Designing a nanobody against a Bacillaceae DUF3895 domain-containing protein

The target was a DUF3895 domain-containing protein from Bacillaceae, or possibly one domain of it: MGQISFEDLFAEQAKEKRESTPTPLYKEILALIESEISSALEICECLIESGQVSNERYSSNKPKAYPKICSLLDEMVQQGNVIFIADKNKKDRIYRLNKK

The starting nanobody (VHH) was: QVQLQESGGGLVQAGGSLRLTCALSERRLIRLVLGWFRQPPGKEREFVASLNGYTGRTHYTDSVKGRFTISRDNAENTLYLQMNSLKTEDTAVYYCAAVLLGKYRSPDDFEYWGQGTQVTVSS

Modelled complex:
């Protein structure tokens, strides 16, 4: 009878968790930033067009995905990949690529 | 503000080809939905083709499918309309147009327009 250790189970779990990270969404947001798309609202519209986020919207026509996308962008800021520039008119957060 | 300028119009015989060019001031074409419209003599301006700058997805009015191709060159900030197998019914002033991706729902939403270029197809 084969033996499976706790370390093997954790390694397999960590590998699956790492591989199941929402890489396509994160990668696409970074690719948009690299293409000089700085507006979080415009990033949302691109992701809606590609089907990566829902086209649900508030009555103002702002995408309901906007807070989630801003949260992901702020994670990229914390990781040093992206810089937060401004919250334009308090309606649209602006970011750019962190160039060294 | 997006500025657009068409060129490449002219006189062509039926069955011929013509390539229209639209220069845009916006360098990030992935932000835009791009379009071509035409206004035949004595008629309202009508939709011809669109290209989603982000997805690359295209749409064509039925009368031009298989004959016209919309395309772009991101490095040159240029939109194209390749017109093949031209018919006298294609005679019109052709306009390029643009709108921000998030504002686009239908061809009625185009905001920025060029001045137009005349295409005349003779029999």
């Amino acid at each position: 009878m084969g033996q499976i250790s706790f370390e093997d189970l954790f390694a397999e779990q960590a590998k699956e968790k790492r591989e199941s990270t929402p890489t396509p969404l994160y990668k696409e947001i970074l690719a948009l930033i690299e293409s000089e798309i700085s507006s979080a609202l415009e990033i949302c519209e691109c992701l809606i067009e590609s089907g990566q986020v829902s086209n649900e919207r508030y009555s103002s026509n702002k995408p309901k995905a906007y807070p989630k996308i801003c949260s992901l962008l702020d994670e990229m800021v914390q990781q040093g990949n992206v810089i937060f520039i401004a919250d334009k008119n308090k309606k649209d957060r602006i970011y750019r690529l962190n160039k060294k | 503000q997006v500025q657009l300028q068409e060129s490449g119009g002219g006189l062509v015989q039926a069955g011929g080809s013509l390539r229209l060019t639209c220069a845009l001031s916006e360098r990030r074409l992935i932000r835009l939905v791009l379009g071509w419209f035409r206004q035949p003599p004595g008629k309202e301006r009508e939709f011809v083709a669109s290209l989603n700058g982000y997805t690359g997805r295209t749409h064509y009015t039925d009368s031009v499918k298989g004959r016209f191709t919309i395309s772009r060159d991101n490095a040159e900030n240029t939109l194209y309309l390749q017109m093949n197998s031209l018919k006298t019914e294609d005679t019109a002033v052709y306009y390029c147009a643009a709108v921000l991706l998030g504002k686009y729902r239908s061809p009625d939403d185009f905001e920025y327009w060029g001045q137009g270029t005349q295409v005349t197809v003779s029999s």

The site was mostly helical and rich in glutamate, with target E28, E36, E42, E45 and E49 alongside the nonpolar L32, I37, L41, C46 and L47. Numbering runs sequentially along each chain and follows no antibody scheme. Every structure and binding outcome here was computed, with nothing measured in a lab.

Candidate 1 made the mutation L101I in the binder's CDR3, where leucine lay against target E45, C46 and E49. Predicted affinity rose, and this became the running best. Isoleucine kept E45 and E49 but lost C46, while binder Y54 and T55 both gained contact with target S50. The benefit may have come from a shift in how CDR2 sat.

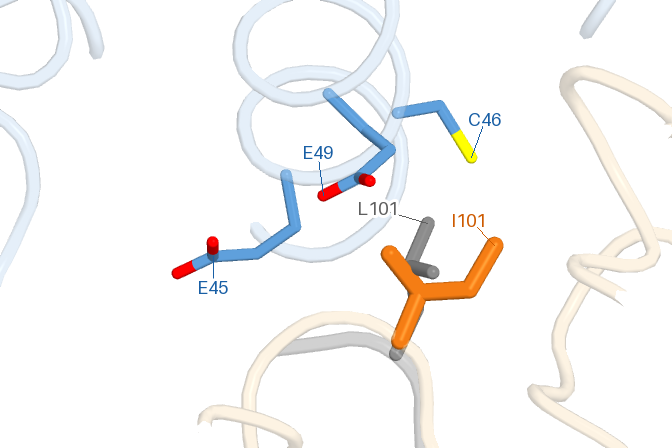
L101I near target E45, C46 and E49, with the old side chain gray, the new one orange and target residues blue. Each close-up shows one of several predicted models, with close polar atoms joined by dashes; the discussion ignores those that don't recur across predictions.

Candidate 2 tried I30L in CDR1, where isoleucine rested on target I37. Predicted affinity fell, so I30 stayed. Leucine touched the same residue, leaving the loss unexplained.

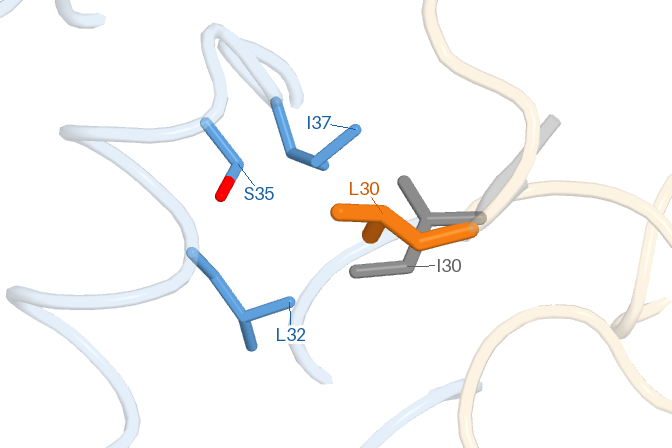
I30L with target L32, S35 and I37.

Candidate 3 was T55S in CDR2, at a threonine touching target E49 and S50. It was predicted to be harmful and was dropped. Serine hydrogen-bonded to E49 but lost S50, and binder I101 lost its contact with E49. In this setting, the new bond apparently did not repay the lost packing.

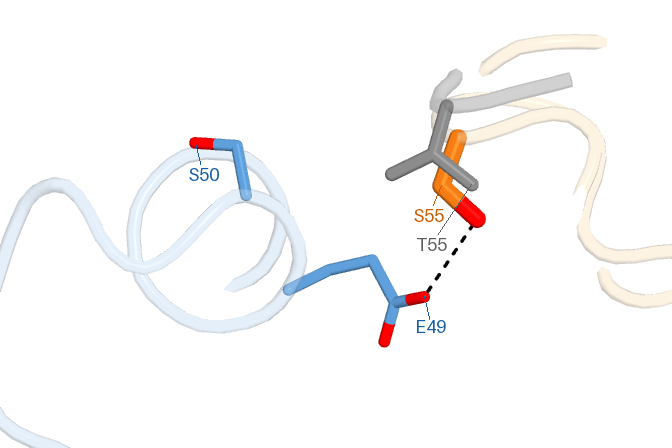
T55S with target E49 and S50.

Candidate 4 introduced L100N in CDR3, where leucine only grazed target E42. Predicted affinity fell sharply, and the running best stood. The nanobody could not be placed reliably on the target, so there were no contacts to explain the drop.

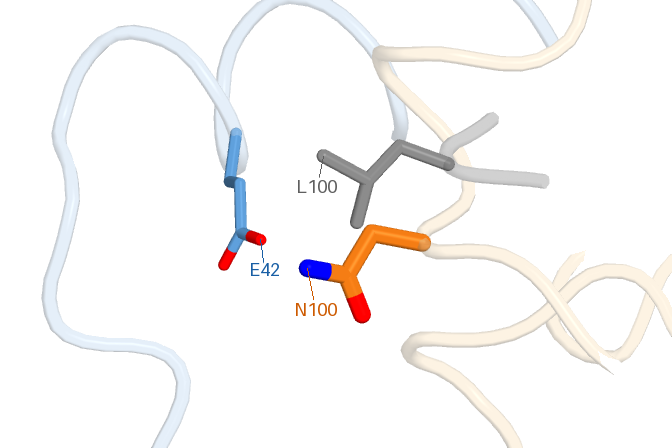
L100N beside target E42.

Candidate 5 combined I30L/N52A/T55S/G102L across all three CDRs. Beforehand, binder I30 touched target I37, N52 hydrogen-bonded to E49, T55 lay against E49 and S50, and G102 just brushed E45. The set was predicted to be helpful, and all four joined L101I in the running best.

Binder L30 still touched I37, A52 rested on E49, and S55 hydrogen-bonded to E49 while keeping S50. Binder L102 reached target L41 and E42, adding nonpolar surface where glycine had no side chain. Elsewhere, binder R31 gained packing against target E42, Y54 reached target L47, and binder R57 hydrogen-bonded to the E49 backbone. No single mutation could be credited, and two had been unfavorable alone.

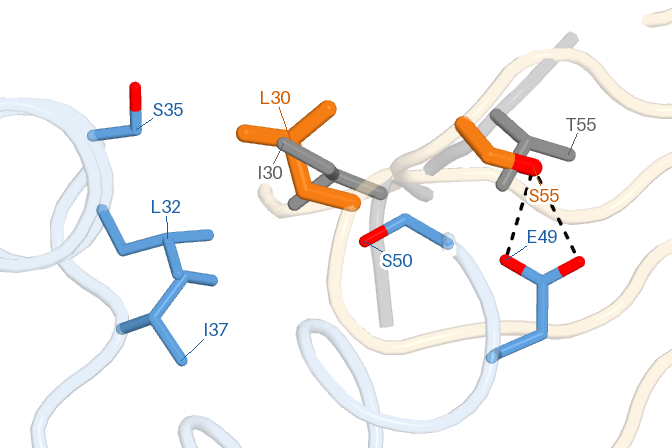
I30L and T55S with target L32, S35, I37, E49 and S50.

Candidate 6 made R27N in CDR1, where arginine formed a salt bridge with target E36. Predicted affinity fell, and R27 was retained. Asparagine found no lasting contact, probably because it lacked the reach and charge to pair with that glutamate.

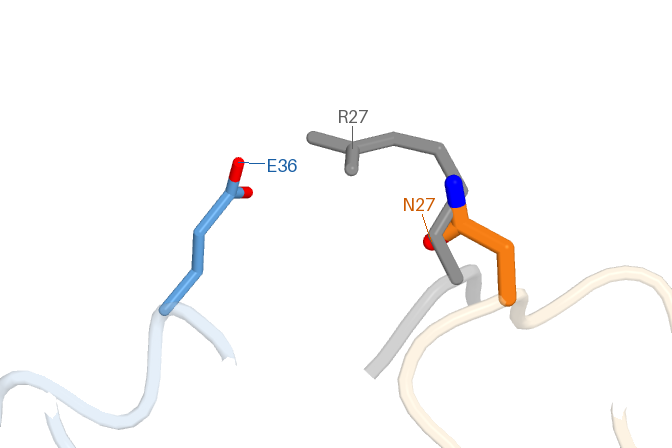
R27N beside target E36.

Candidate 7 changed the next binder residue with R28I. This arginine had lain against target E36 and I37. The mutation was predicted to be very harmful and was discarded. Isoleucine made no consistent contact, binder L30 lost target I37, and Y54 lost both target L47 and its hydrogen bond to Q52. Losses reaching into CDR2 suggested that R28 helped seat more than its own loop.

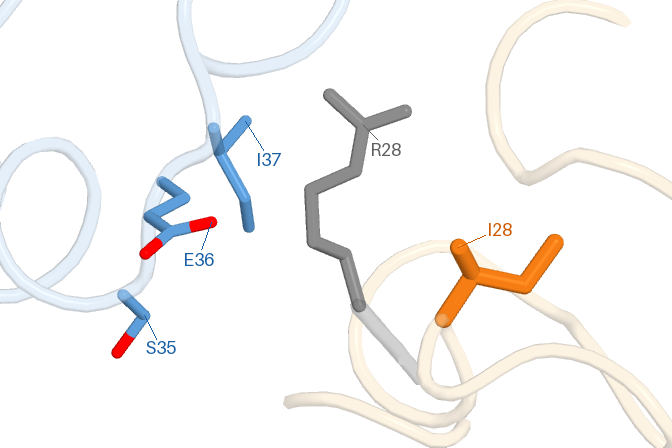
R28I with target S35, E36 and I37.

Candidate 8 tried R28K at the same arginine, again starting from its contacts with target E36 and I37. Predicted affinity fell, though less than with isoleucine, so R28 stayed. Lysine touched E36 and hydrogen-bonded to its backbone but missed I37. A long, positive side chain seemed to do part of the job, with arginine's broad tip fitting better.

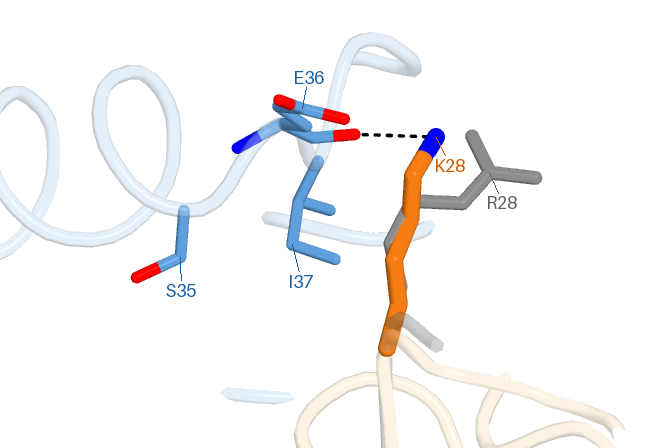
R28K with target S35, E36 and I37.

Candidate 9 was Y54N in CDR2. The tyrosine hydrogen-bonded to target E28 and Q52 and sat against L32, C46, L47 and S50. A steep fall in predicted affinity ruled the mutation out. No trustworthy binding orientation emerged, plausibly because a small amide could neither cover the nonpolar patch nor reach the hydroxyl's partners.

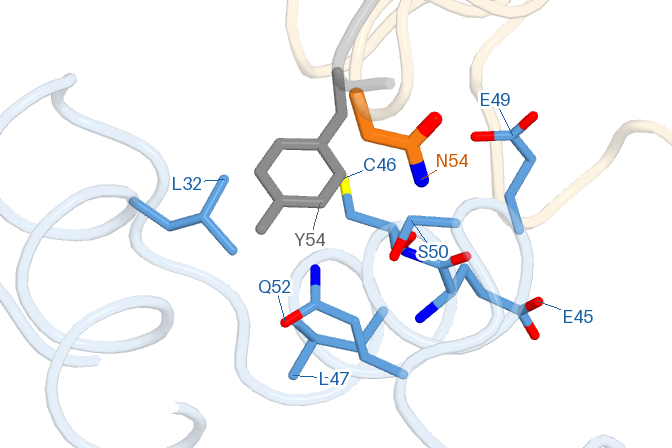
Y54N overlaid on the earlier design's pose, with target L32, E45, C46, L47, E49, S50 and Q52.

Candidate 10 made S106N in CDR3, at a serine with no regular target contact. It was predicted to be harmless but offered no gain and was not kept. Asparagine did not engage the target either, which likely explained the indifference.

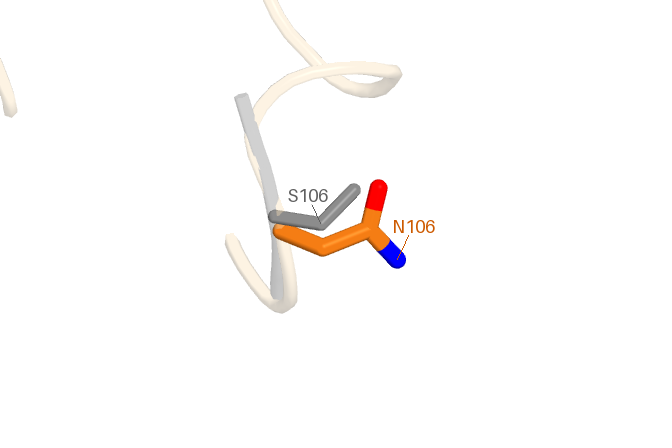
S106N, with no target residue close enough to draw.

Candidate 11 combined L30M/R57F/I101V/R105L. Binder L30 touched target I37, binder R57 held E49 by a salt bridge and a backbone hydrogen bond, and I101 lay across E42, E45, C46 and E49. Binder R105 paired with target E45, though it also sat near the like-charged target R57. Predicted affinity fell a long way, and the set was rejected. The modelled complex was too uncertain to read. Removing two positive charges facing glutamates was a plausible cause, but the mutations could not be separated.

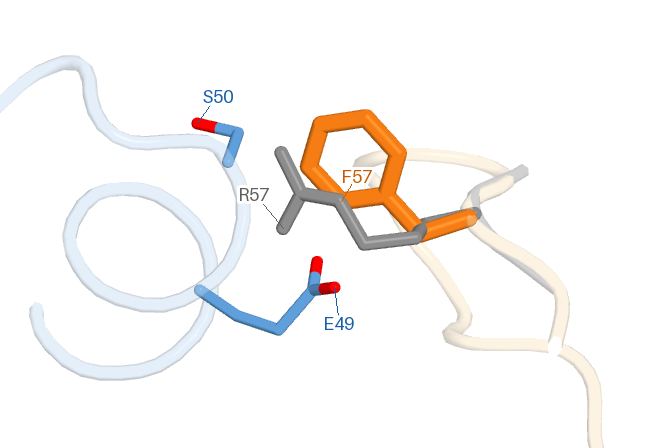
Binder R57F overlaid on the earlier design's pose, with target E49 and S50.

Candidate 12 restored threonine with S55T, where the CDR2 serine hydrogen-bonded to target E49 and touched S50. This was predicted to be harmful, and S55 remained. Threonine kept both interactions and added packing against E49, while binder Y54 gained packing against target E28 and lost L47. The extra methyl may have nudged the tyrosine. Since threonine had beaten serine in candidate 3, the preference seemed to depend on the surrounding residues.

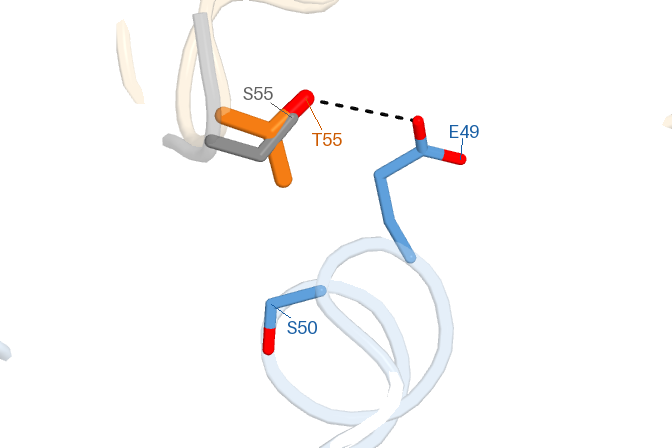
S55T with target E49 and S50.

Candidate 13 applied L100N to the current running best, whose leucine still only skimmed target E42. Predicted affinity rose, and the mutation was carried forward. Asparagine hydrogen-bonded to E42, a sensible pairing of amide and carboxylate. Only the four mutations of candidate 5 separated this design from candidate 4, so one or more of them presumably let the loop use that bond.

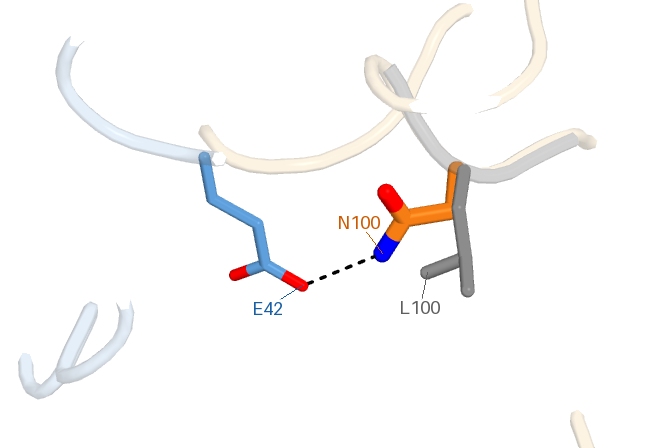
L100N beside target E42.

Candidate 14 tried Y54H, at the tyrosine linking target E28 and Q52 while covering L32, C46, L47 and S50. Predicted affinity fell, leaving Y54 in place. Histidine kept E28, L32 and C46 and added a hydrogen bond to the C46 backbone, but lost L47, S50 and Q52. The smaller ring seemed a partial substitute, doing more than asparagine could.

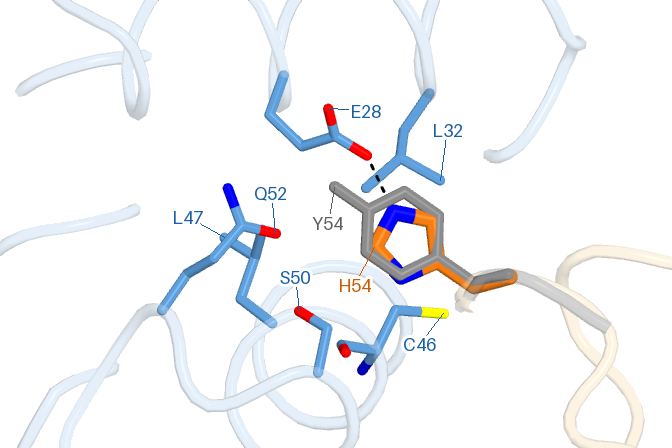
Y54H with target E28, L32, C46, L47, S50 and Q52.

Candidate 15 was L30P in CDR1, where leucine by now touched target L32, S35 and I37. Predicted affinity was essentially unchanged, and the running best kept leucine. Proline touched only I37, suggesting that the other contacts were worth little or that a stiffer loop offset their loss.

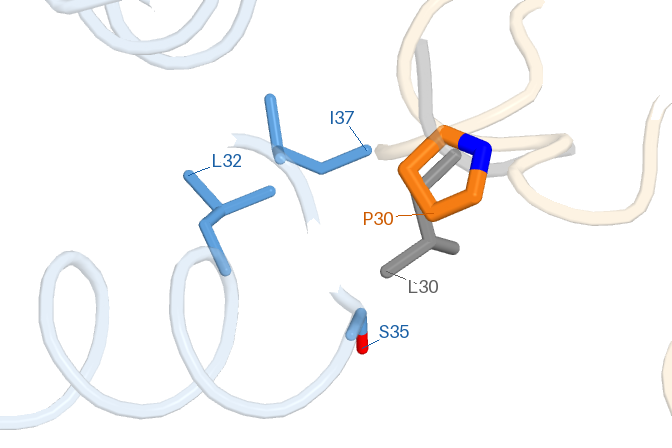
L30P with target L32, S35 and I37.

Candidate 16 made L102N in CDR3, where leucine leaned on target L41 and E42. It was predicted to be strongly harmful and was set aside. Asparagine lost both contacts and touched E45 instead, although binder N100 gained packing against E42. A polar amide was probably a poor match for L41 and the aliphatic stem of E42.

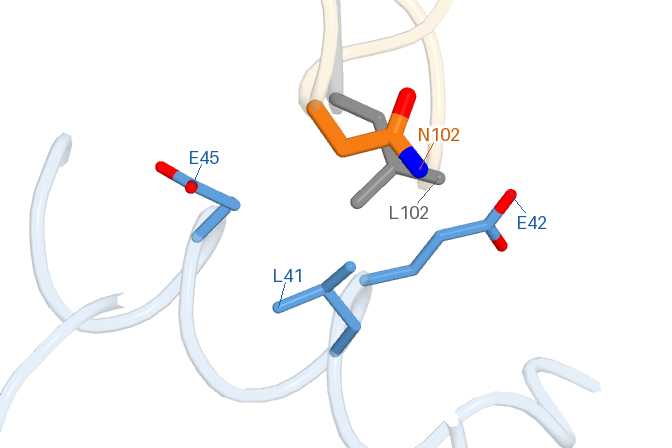
L102N with target L41, E42 and E45.

Candidate 17 combined R28G/Y54I/R57N/R105K. Binder R28 had touched target E36 and I37, Y54 had covered the patch around L32 and C46, and binder R57 and R105 had formed salt bridges with E49 and E45. Predicted affinity fell heavily, and none was kept. With no dependable placement of the nanobody, blame could not be assigned, though single mutations had already shown positions 28 and 54 to be sensitive.

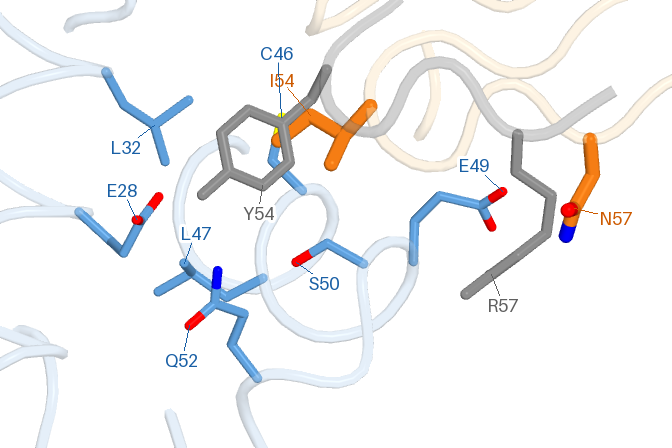
Binder Y54I and R57N with target E28, L32, C46, L47, E49, S50 and Q52.

Candidate 18 tried N100R, replacing the CDR3 asparagine hydrogen-bonded to target E42. The swap was predicted to be harmful, so N100 stayed. Despite its complementary charge, arginine made no persistent contact, perhaps because it was too long for that spot.

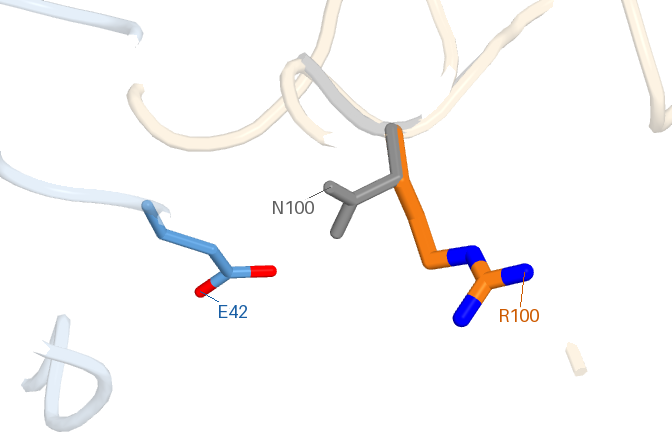
N100R beside target E42.

Candidate 19 was R57I in the binder's CDR2, where arginine engaged both the side chain and backbone of target E49. Predicted affinity fell sharply, and the arginine was retained. Isoleucine scarcely reached E49, and its inability to supply either polar interaction was the likely cause.

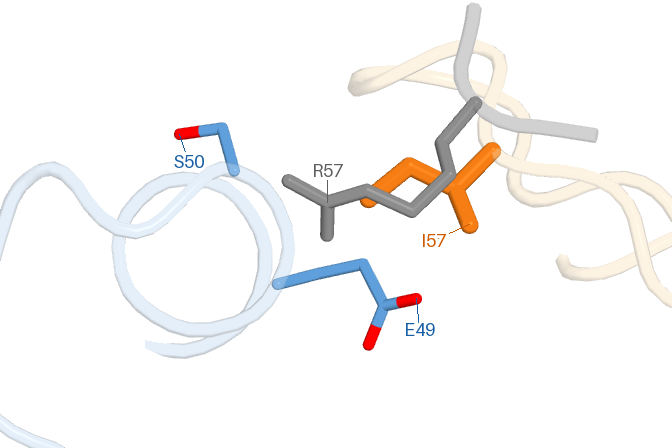
Binder R57I with target E49 and S50.

The overall best was candidate 13, carrying I30L/N52A/T55S/L100N/L101I/G102L. Its predicted affinity was far above that of the starting nanobody, and its interface was modelled with confidence.

Its sequence was: QVQLQESGGGLVQAGGSLRLTCALSERRLLRLVLGWFRQPPGKEREFVASLAGYSGRTHYTDSVKGRFTISRDNAENTLYLQMNSLKTEDTAVYYCAAVNILKYRSPDDFEYWGQGTQVTVSS

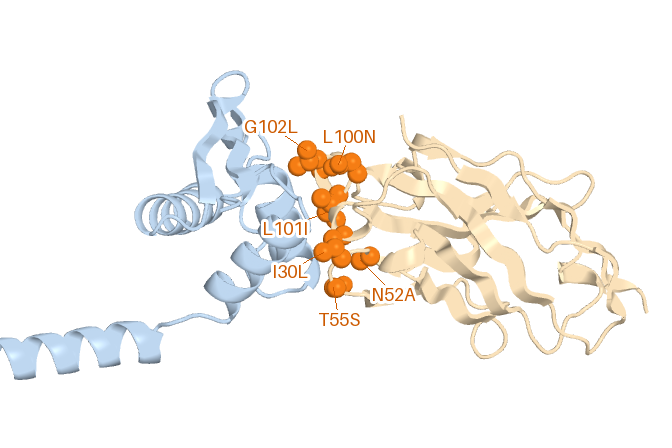
The whole final complex, with the target pale blue, the binder pale orange and side chains that differ from the start as orange spheres.

The predictions favored a binder that met this target's glutamates with well-placed arginines and covered the nonpolar patches between them. The clearest preferences on the binder were tyrosine at 54, with a ring for packing and a hydroxyl for hydrogen bonding; arginine at 28 against target E36 and I37; arginine at 57 on target E49; and a hydrophobic leucine at 102 against target L41 and E42. Binder R27 and I101 also beat their alternatives, while R31 and R105 formed salt bridges that were never tested alone.

With the other mutations in place, the predictions preferred compact hydrogen-bond donors, serine at binder position 55 and asparagine at 100, although both had been unfavorable in an earlier background. Position 30 tolerated proline, and 106 tolerated asparagine. The changes they argued against were shrinking Y54, replacing the arginines at 27, 28 or 57, making 102 polar, and putting arginine at 100 simply because a glutamate lay nearby.